The target was a HesB-like protein from Bacilli, possibly a single domain of it.

Target sequence: MKFSVTSEAAQWFIKELDLKPGGAVKIFTKIYGGIPTVYPSFFLGIAPGNKDDESTAKTVVDDITFYIESGNEWIVDNHDLTVEYNGQDVDYRFSD

Starting nanobody (VHH), numbered sequentially along the chain: QVQLVESGGGLVQAGGSLRLSCAASRRAFRIRISAWFRQAPGKEREFVAKITARLLVTTYGDSVKGRFTISRDNAEYLVYLQMDSLKPEDTAVYYCAATEYYFFGNPPEGYLYWGQGTQVTVSS

The two are predicted to dock like this:
Amino acid sequence: MKFSVTSEAAQWFIKELDLKPGGAVKIFTKIYGGIPTVYPSFFLGIAPGNKDDESTAKTVVDDITFYIESGNEWIVDNHDLTVEYNGQDVDYRFSD
Amino acid sequence: QVQLVESGGGLVQAGGSLRLSCAASRRAFRIRISAWFRQAPGKEREFVAKITARLLVTTYGDSVKGRFTISRDNAEYLVYLQMDSLKPEDTAVYYCAATEYYFFGNPPEGYLYWGQGTQVTVSS
């Protein structure tokens, strides 16, 4: 499955997260409110990562490694994930 | 652990203005998103506004867009909500919220830290 980050989104993250060349960004799923009460419902979190982390869903854009955290790659098993910039903010979309 | 304390609530007449403040305790430098939510009696908690820590990207709930402004003072770790053109339906307890990671959307479940709230009452 395809995991993509546009160059515009990568530049947004470089600035917002104060990333250096060779830095990394991880994408992960998060259970609601830190309380384990939500069964199928997740949302996507984004944080600075470590380029040496193992993942089956990685891409390098503008010298930043973007990856889906190990154990969360299932989100792209049946769908492509694109992280993009809309001129004001970053957003994501799933597609088939 | 970050503690958040709201201030600036009170009684104001319709058409008036208030400015809410949210002060963060230690480790505020870890905060990536700050937000305001509100809850009127008998209603669910409603998203009001959020702001990101570095680029200061803002998002507003539809009911407050154009009337409220969220802002951030990174040097003092303060987040503000300027509320103009207040209406009686803005009456609620206003909560400051924050989290240490970026996430998409406005679910209250994305926020790790919550203040105790400050009452805003708008009389007609």
């Amino acid at each position: 499955m395809k995991f993509s980050v546009t160059s515009e989104a990568a530049q947004w993250f470089i600035k917002e997260l104060d990333l250096k060349p060779g830095g990394a960004v991880k994408i992960f799923t998060k259970i609601y409110g830190g309380i384990p009460t939500v069964y199928p419902s997740f949302f996507l979190g984004i944080a600075p990562g470590n380029k040496d982390d193992e993942s089956t869903a990685k891409t390098v854009v503008d010298d930043i490694t973007f990856y889906i955290e190990s154990g969360n790659e299932w989100i792209v098993d049946n769908h492509d994930l694109t992280v993009e910039y809309n001129g004001q903010d970053v957003d994501y979309r799933f597609s088939d | 652990q970050v503690q958040l304390v709201e201030s600036g609530g009170g009684l104001v007449q319709a058409g008036g203005s208030l400015r809410l403040s949210c002060a963060a305790s230690r480790r505020a430098f870890r905060i990536r998103i700050s937000a305001w939510f509100r809850q009127a009696p008998g209603k669910e908690r409603e998203f009001v506004a959020k702001i990101t820590a570095r680029l200061l990207v803002t998002t507003y709930g539809d009911s407050v867009k154009g009337r409220f402004t969220i802002s951030r003072d990174n040097a003092e770790y303060l987040v503000y909500l300027q509320m103009d053109s207040l209406k009686p339906e803005d009456t609620a307890v206003y909560y400051c919220a924050a989290t240490e990671y970026y996430f998409f959307g406005n679910p209250p479940e994305g926020y790790l830290y919550w203040g105790q709230g400050t009452q805003v009452t708008v009389s007609s």

All structures and binding outcomes described here were computed, not measured.

The E109D mutant was set against the starting design, and its predicted binding was inferior. In CDR3, the shorter Asp109 still touched target Tyr32, as Glu109 had, and binder Arg54 gained a hydrogen bond to the backbone of target Lys15. These contacts did not explain the decline.

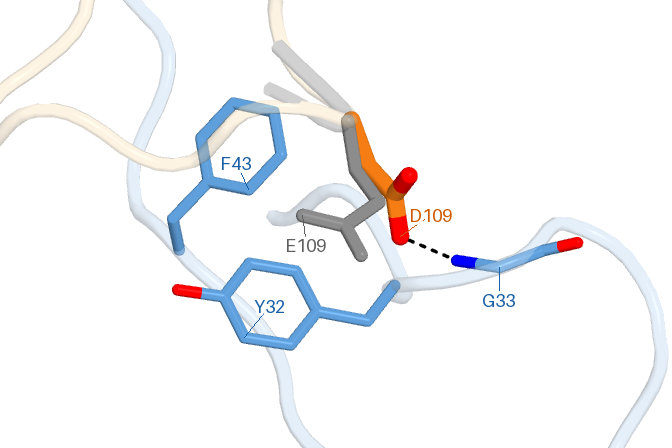
E109D beside target Tyr32 and Phe43, with the old side chain gray, the new one orange and target residues blue. The close-ups each come from a single predicted structure, whose polar contacts are dashed; a bond that most other predictions lack is treated as absent in the text.

Under L55I+Y101L, the modelled interaction was strongly disfavoured. Leu55 in CDR2 had rested against target Trp12, Lys15 and Glu16, and Tyr101 in CDR3 against target Phe28, Lys30 and Phe43. The mutant could not be placed reliably, and either the altered branching or the missing ring might have been responsible.

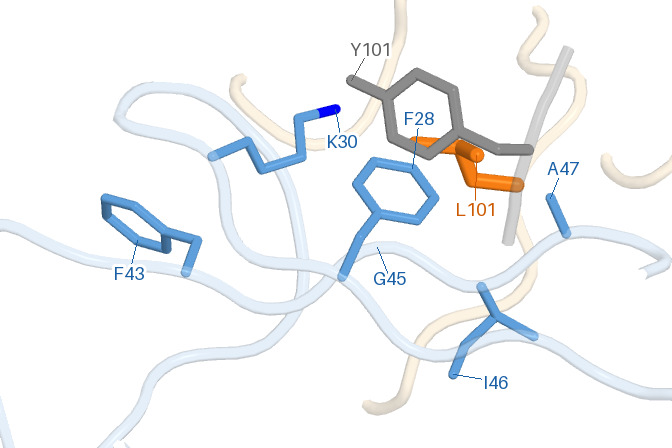
Y101L near target Phe28, Lys30 and Phe43.

For F103D, the prediction was binding greatly weakened relative to the running best. Phe103 in CDR3 had lain against target Phe43, and no dependable complex emerged without it. A small, charged carboxylate was probably a poor partner for that aromatic surface.

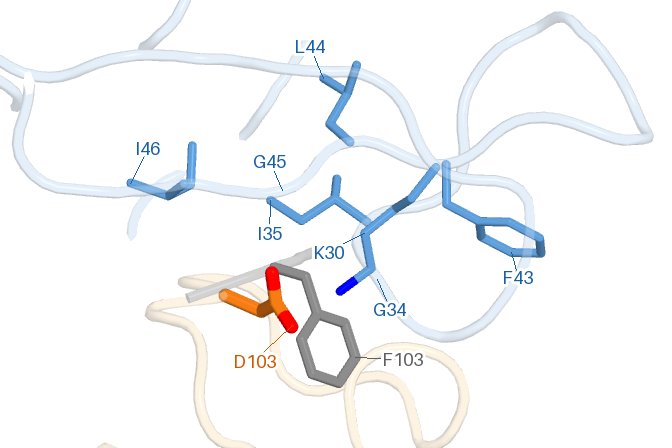
F103D near target Phe43 and Leu44.

R32T+R54Y was classed as reducing predicted affinity. Arg32 in CDR1 had touched target Leu17, while Arg54 in CDR2 had contacted target Glu16 and formed a salt bridge with Asp18. Tyrosine could not supply that charge, but the mutant's placement was uncertain and the two effects were inseparable.

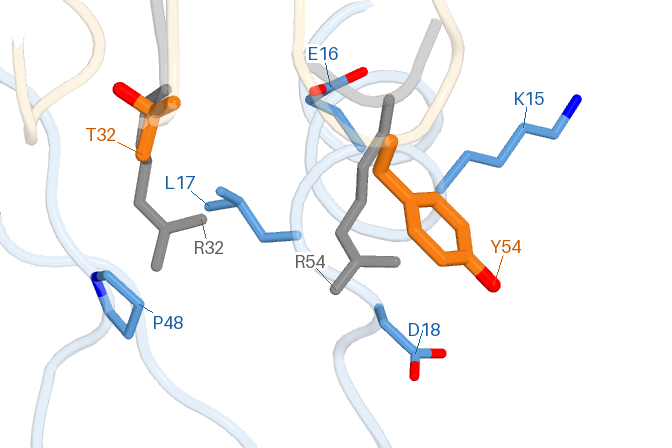
R32T and R54Y near target Glu16, Leu17 and Asp18.

F29D+F104W was a predicted improvement and became the running best. Position 29 in CDR1 made no stable contact before or after. In CDR3, Trp104 retained the contacts of Phe104 with target Leu44, Ile46, Val90, Asp91 and Tyr92, reached Phe13 and Val83, and added hydrogen bonds to the Leu44 and Val90 backbones. The larger indole, with its NH donor, plausibly filled this mostly hydrophobic site better, although it was not tested alone.

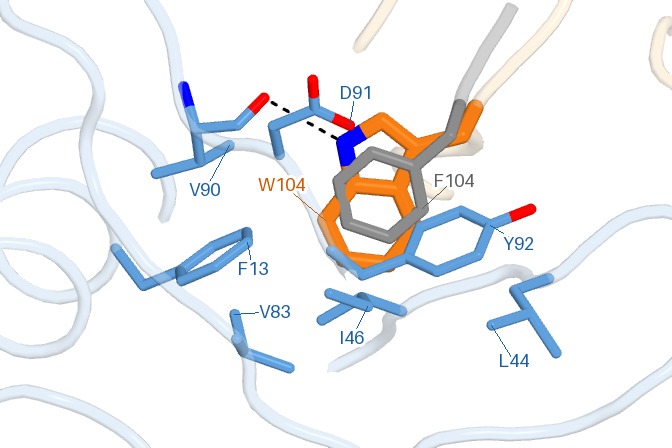
F104W among target Phe13, Leu44, Val83, Val90 and Tyr92.

For Y101S+Y102I, the computed verdict was highly unfavourable. Binder Tyr101 had covered target Phe28 and Phe43. Its CDR3 neighbour Tyr102 had touched target Trp12, Phe13, Ile46 and Val90, with a hydrogen bond to Asp89 and a main-chain bond to Ile46. Removing both rings left no credible binding mode, perhaps because too much nonpolar surface was lost.

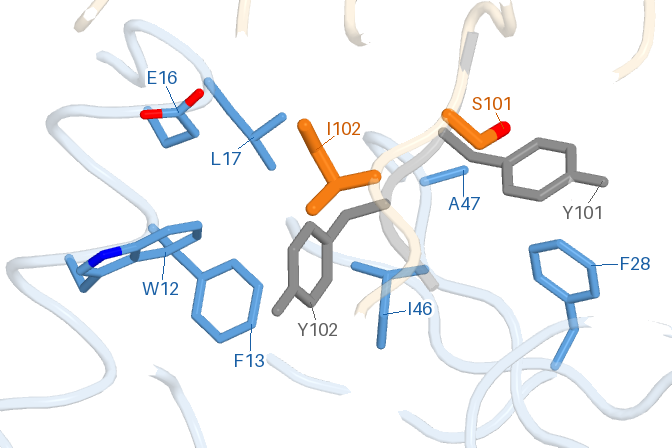
Y101S and Y102I near target Trp12, Phe28 and Ile46.

Against the running best, W104F+L112E showed inferior predicted binding. The restored Phe104 lost target Phe13, Val83 and both hydrogen bonds, and binder Pro107 left target Tyr32. Position 112 in CDR3 had no lasting contact in either form, so the result supported the inference that tryptophan suited position 104.

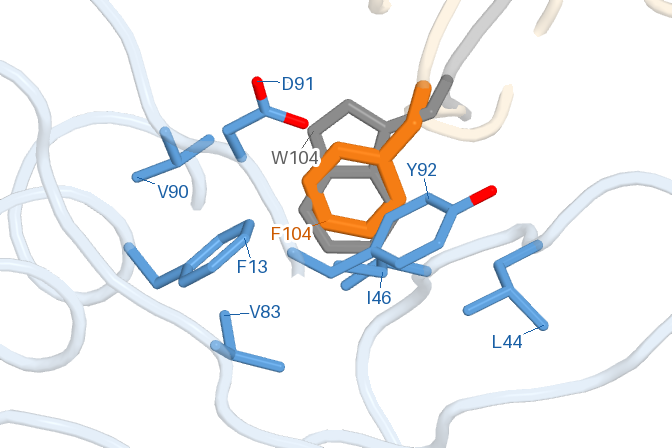
W104F among target Phe13, Leu44, Val83 and Val90.

With Y102W+F103G+G110D, the interaction was predicted to be heavily disfavoured, and no trustworthy complex was obtained. The substitutions enlarged binder residue 102 beside target Trp12 and Ile46, removed the ring facing target Phe43, and put a charge where CDR3 Gly110 had grazed that same residue. Loss of Phe103 was a plausible contributor, given F103D.

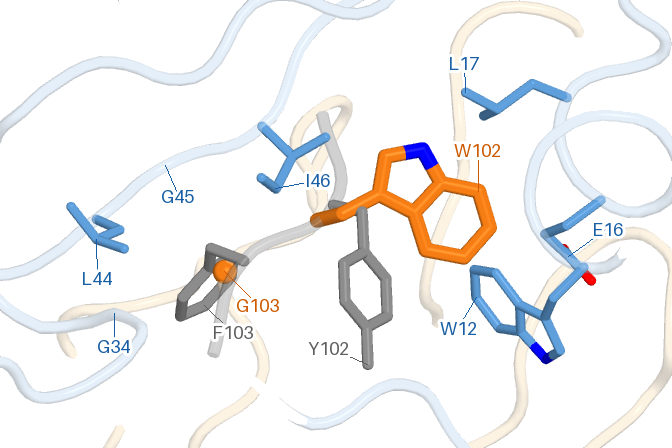
Y102W and F103G near target Trp12, Leu44 and Ile46.

Y101N gave much weaker computed binding than the running best. Binder Tyr101 had lain across target Phe28 and Phe43, whereas the mutant had no well-defined placement. This single substitution suggested that a short polar amide could not replace a broad ring against those aromatics.

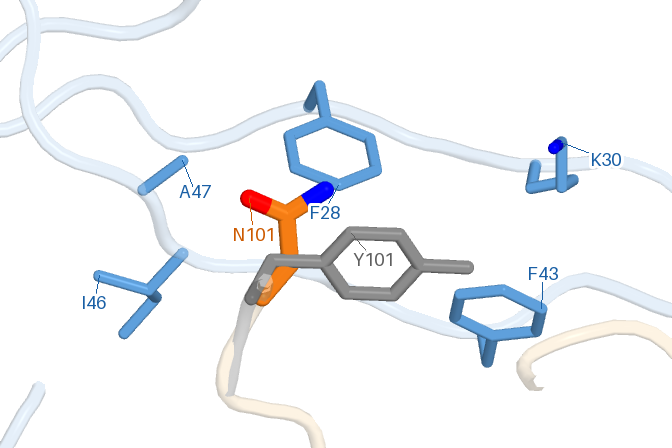
Y101N laid onto the earlier design's pose, near target Phe28 and Phe43.

L55K+Y102R was classed as sharply lowering predicted affinity. Binder Leu55 and Tyr102 had both contacted target Trp12, and their replacements yielded no reliable arrangement. Despite the nearby target acids Glu16 and Asp89, two flexible cations may have fitted this partly hydrophobic surface poorly.

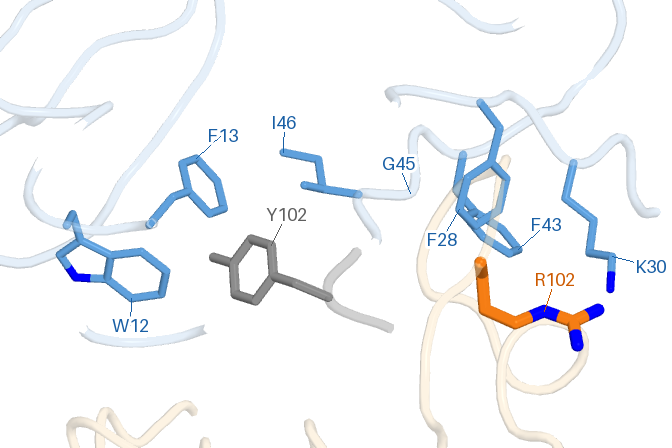
Y102R laid onto the earlier design's pose, near target Trp12, Phe13 and Ile46.

R32I+V57S+G110V was a setback in the predictions. Binder Ile32 kept the contact with target Leu17. In CDR2, Ser57 exchanged the packing of Val57 against target Trp12 and Asp89 for a hydrogen bond to Asp89, and Thr52 gained packing with target Glu16. Binder Val110 and Tyr101 lost target Phe43, and Pro107 lost target Tyr32. The lost nonpolar contacts may have outweighed the gains.

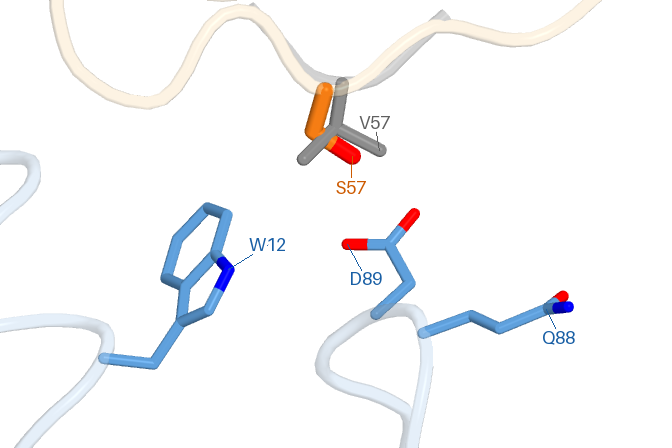
V57S near target Trp12 and Asp89.

For Y102L, the predicted binding verdict was favourable, and the mutant became the running best. Binder Leu102 gave up target Val90 and the Asp89 hydrogen bond, kept Trp12, Phe13 and Ile46, including the main-chain bond, and gained Glu16 and Leu17. Binder Arg32 also reached target Pro48. Leucine apparently fitted better against the target helix, so neither ring nor hydroxyl was required here.

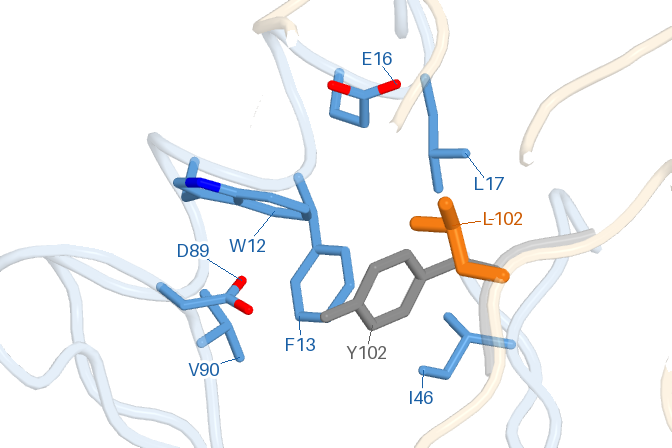
Y102L among target Trp12, Phe13, Glu16, Leu17 and Ile46.

Compared with the running best, R32M+I33L+L112E had superior predicted binding and was carried forward. Binder Met32 retained target Leu17 and Pro48, nonpolar partners that plausibly suited an uncharged chain, while positions 33 and 112 remained without persistent contacts. Binder Arg54 traded its salt bridge with target Asp18 for a hydrogen bond to the Glu16 backbone, and Leu102 lost target Phe13 and Glu16. The contacts did not clearly explain the gain, and no single substitution could be credited.

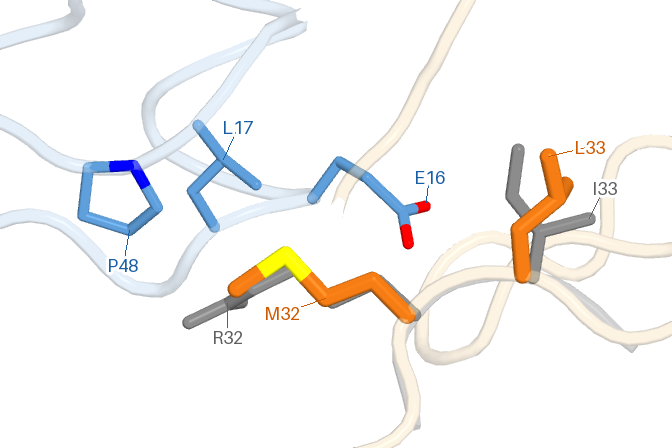
R32M and I33L near target Glu16, Leu17 and Pro48.

Under W104M, the computed interaction was disfavoured. Binder Met104 kept only target Asp91 and Tyr92, losing Leu44, Ile46, Val83, Val90 and both hydrogen bonds. Nearby contacts also shifted, with binder Leu102 exchanging target Leu17 and Ile46 for Phe13. Hydrophobicity alone seemed insufficient without the indole's breadth and donor.

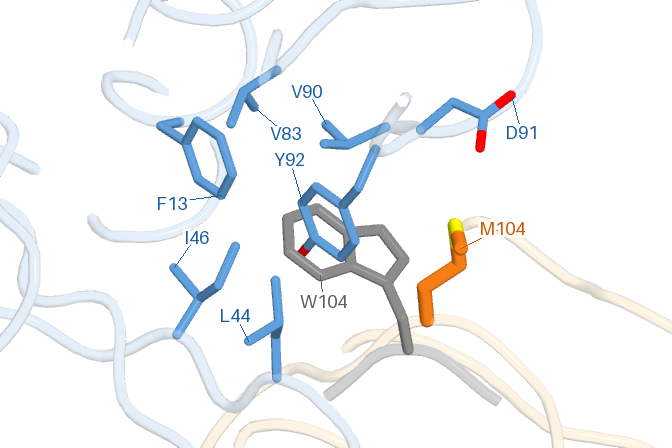
W104M among target Leu44, Ile46, Asp91 and Tyr92.

For T52L+Y101F, predicted binding was weakened relative to the running best. Binder Leu52 touched target Trp12 and Glu16 but lacked the hydrogen bond from Thr52 to Glu16. Binder Phe101 kept target Phe28 and exchanged Lys30 for Phe43. Binder Val57 lost target Trp12, while Arg54 regained its salt bridge. Either missing hydroxyl could have mattered.

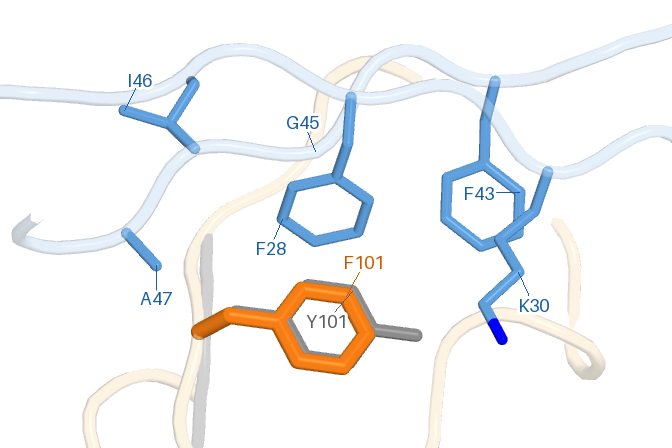
Y101F near target Phe28, Lys30 and Phe43.

L55T+W104G was classed as severely reducing predicted affinity. It shortened the binder side chain lying against target Trp12, Lys15 and Glu16 and removed the indole between target Leu44 and Val90. No convincing complex remained, consistent with the milder declines after other replacements of Trp104, although L55T may have contributed.

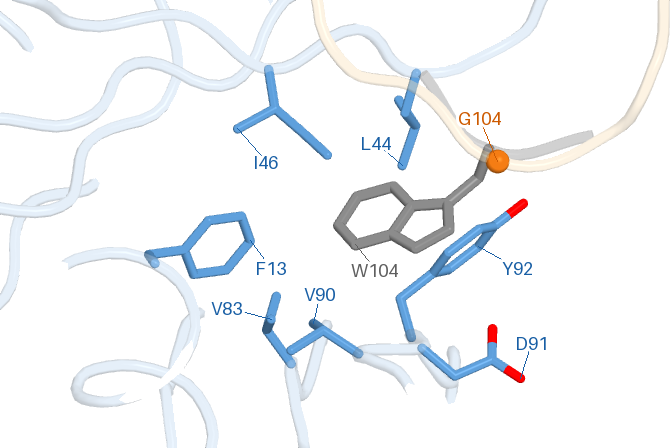
W104G laid onto the earlier design's pose, near target Leu44, Val90 and Tyr92.

The best design overall carried F29D+R32M+I33L+Y102L+F104W+L112E. Its predicted binding was far better than that of the starting design, and its interface was modelled with confidence.

Final sequence: QVQLVESGGGLVQAGGSLRLSCAASRRADRIMLSAWFRQAPGKEREFVAKITARLLVTTYGDSVKGRFTISRDNAEYLVYLQMDSLKPEDTAVYYCAATEYLFWGNPPEGYEYWGQGTQVTVSS

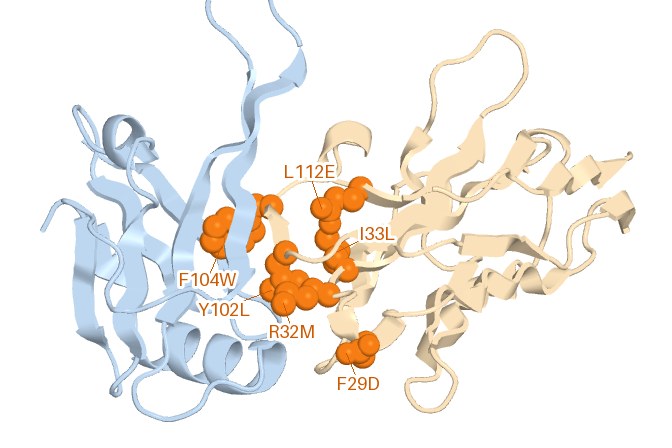
The final complex, with the target pale blue, the binder pale orange and side chains differing from the start as orange spheres.

The predictions favoured a hydrophobic CDR3 stretch paired with the target backbone at Leu44 and Ile46. They preferred tryptophan at binder position 104, among target Leu44, Ile46, Val83, Val90 and Tyr92, and leucine at 102, against target Trp12, Leu17 and Ile46. They also supported aromatic rings at binder positions 101 and 103, facing target Phe28 and Phe43, and glutamate over aspartate at 109.

Evidence elsewhere came only from combined substitutions. It favoured retaining binder Thr52, Arg54, Leu55 and Val57 around target Trp12 and Glu16, with CDR2 hydrogen bonds to Glu16, and placing Met32 against target Leu17 and Pro48. The salt bridge to target Asp18 appeared dispensable. The clearest changes to avoid were small polar or charged residues replacing the binder's rings at 101 and 103, and anything smaller than tryptophan at 104.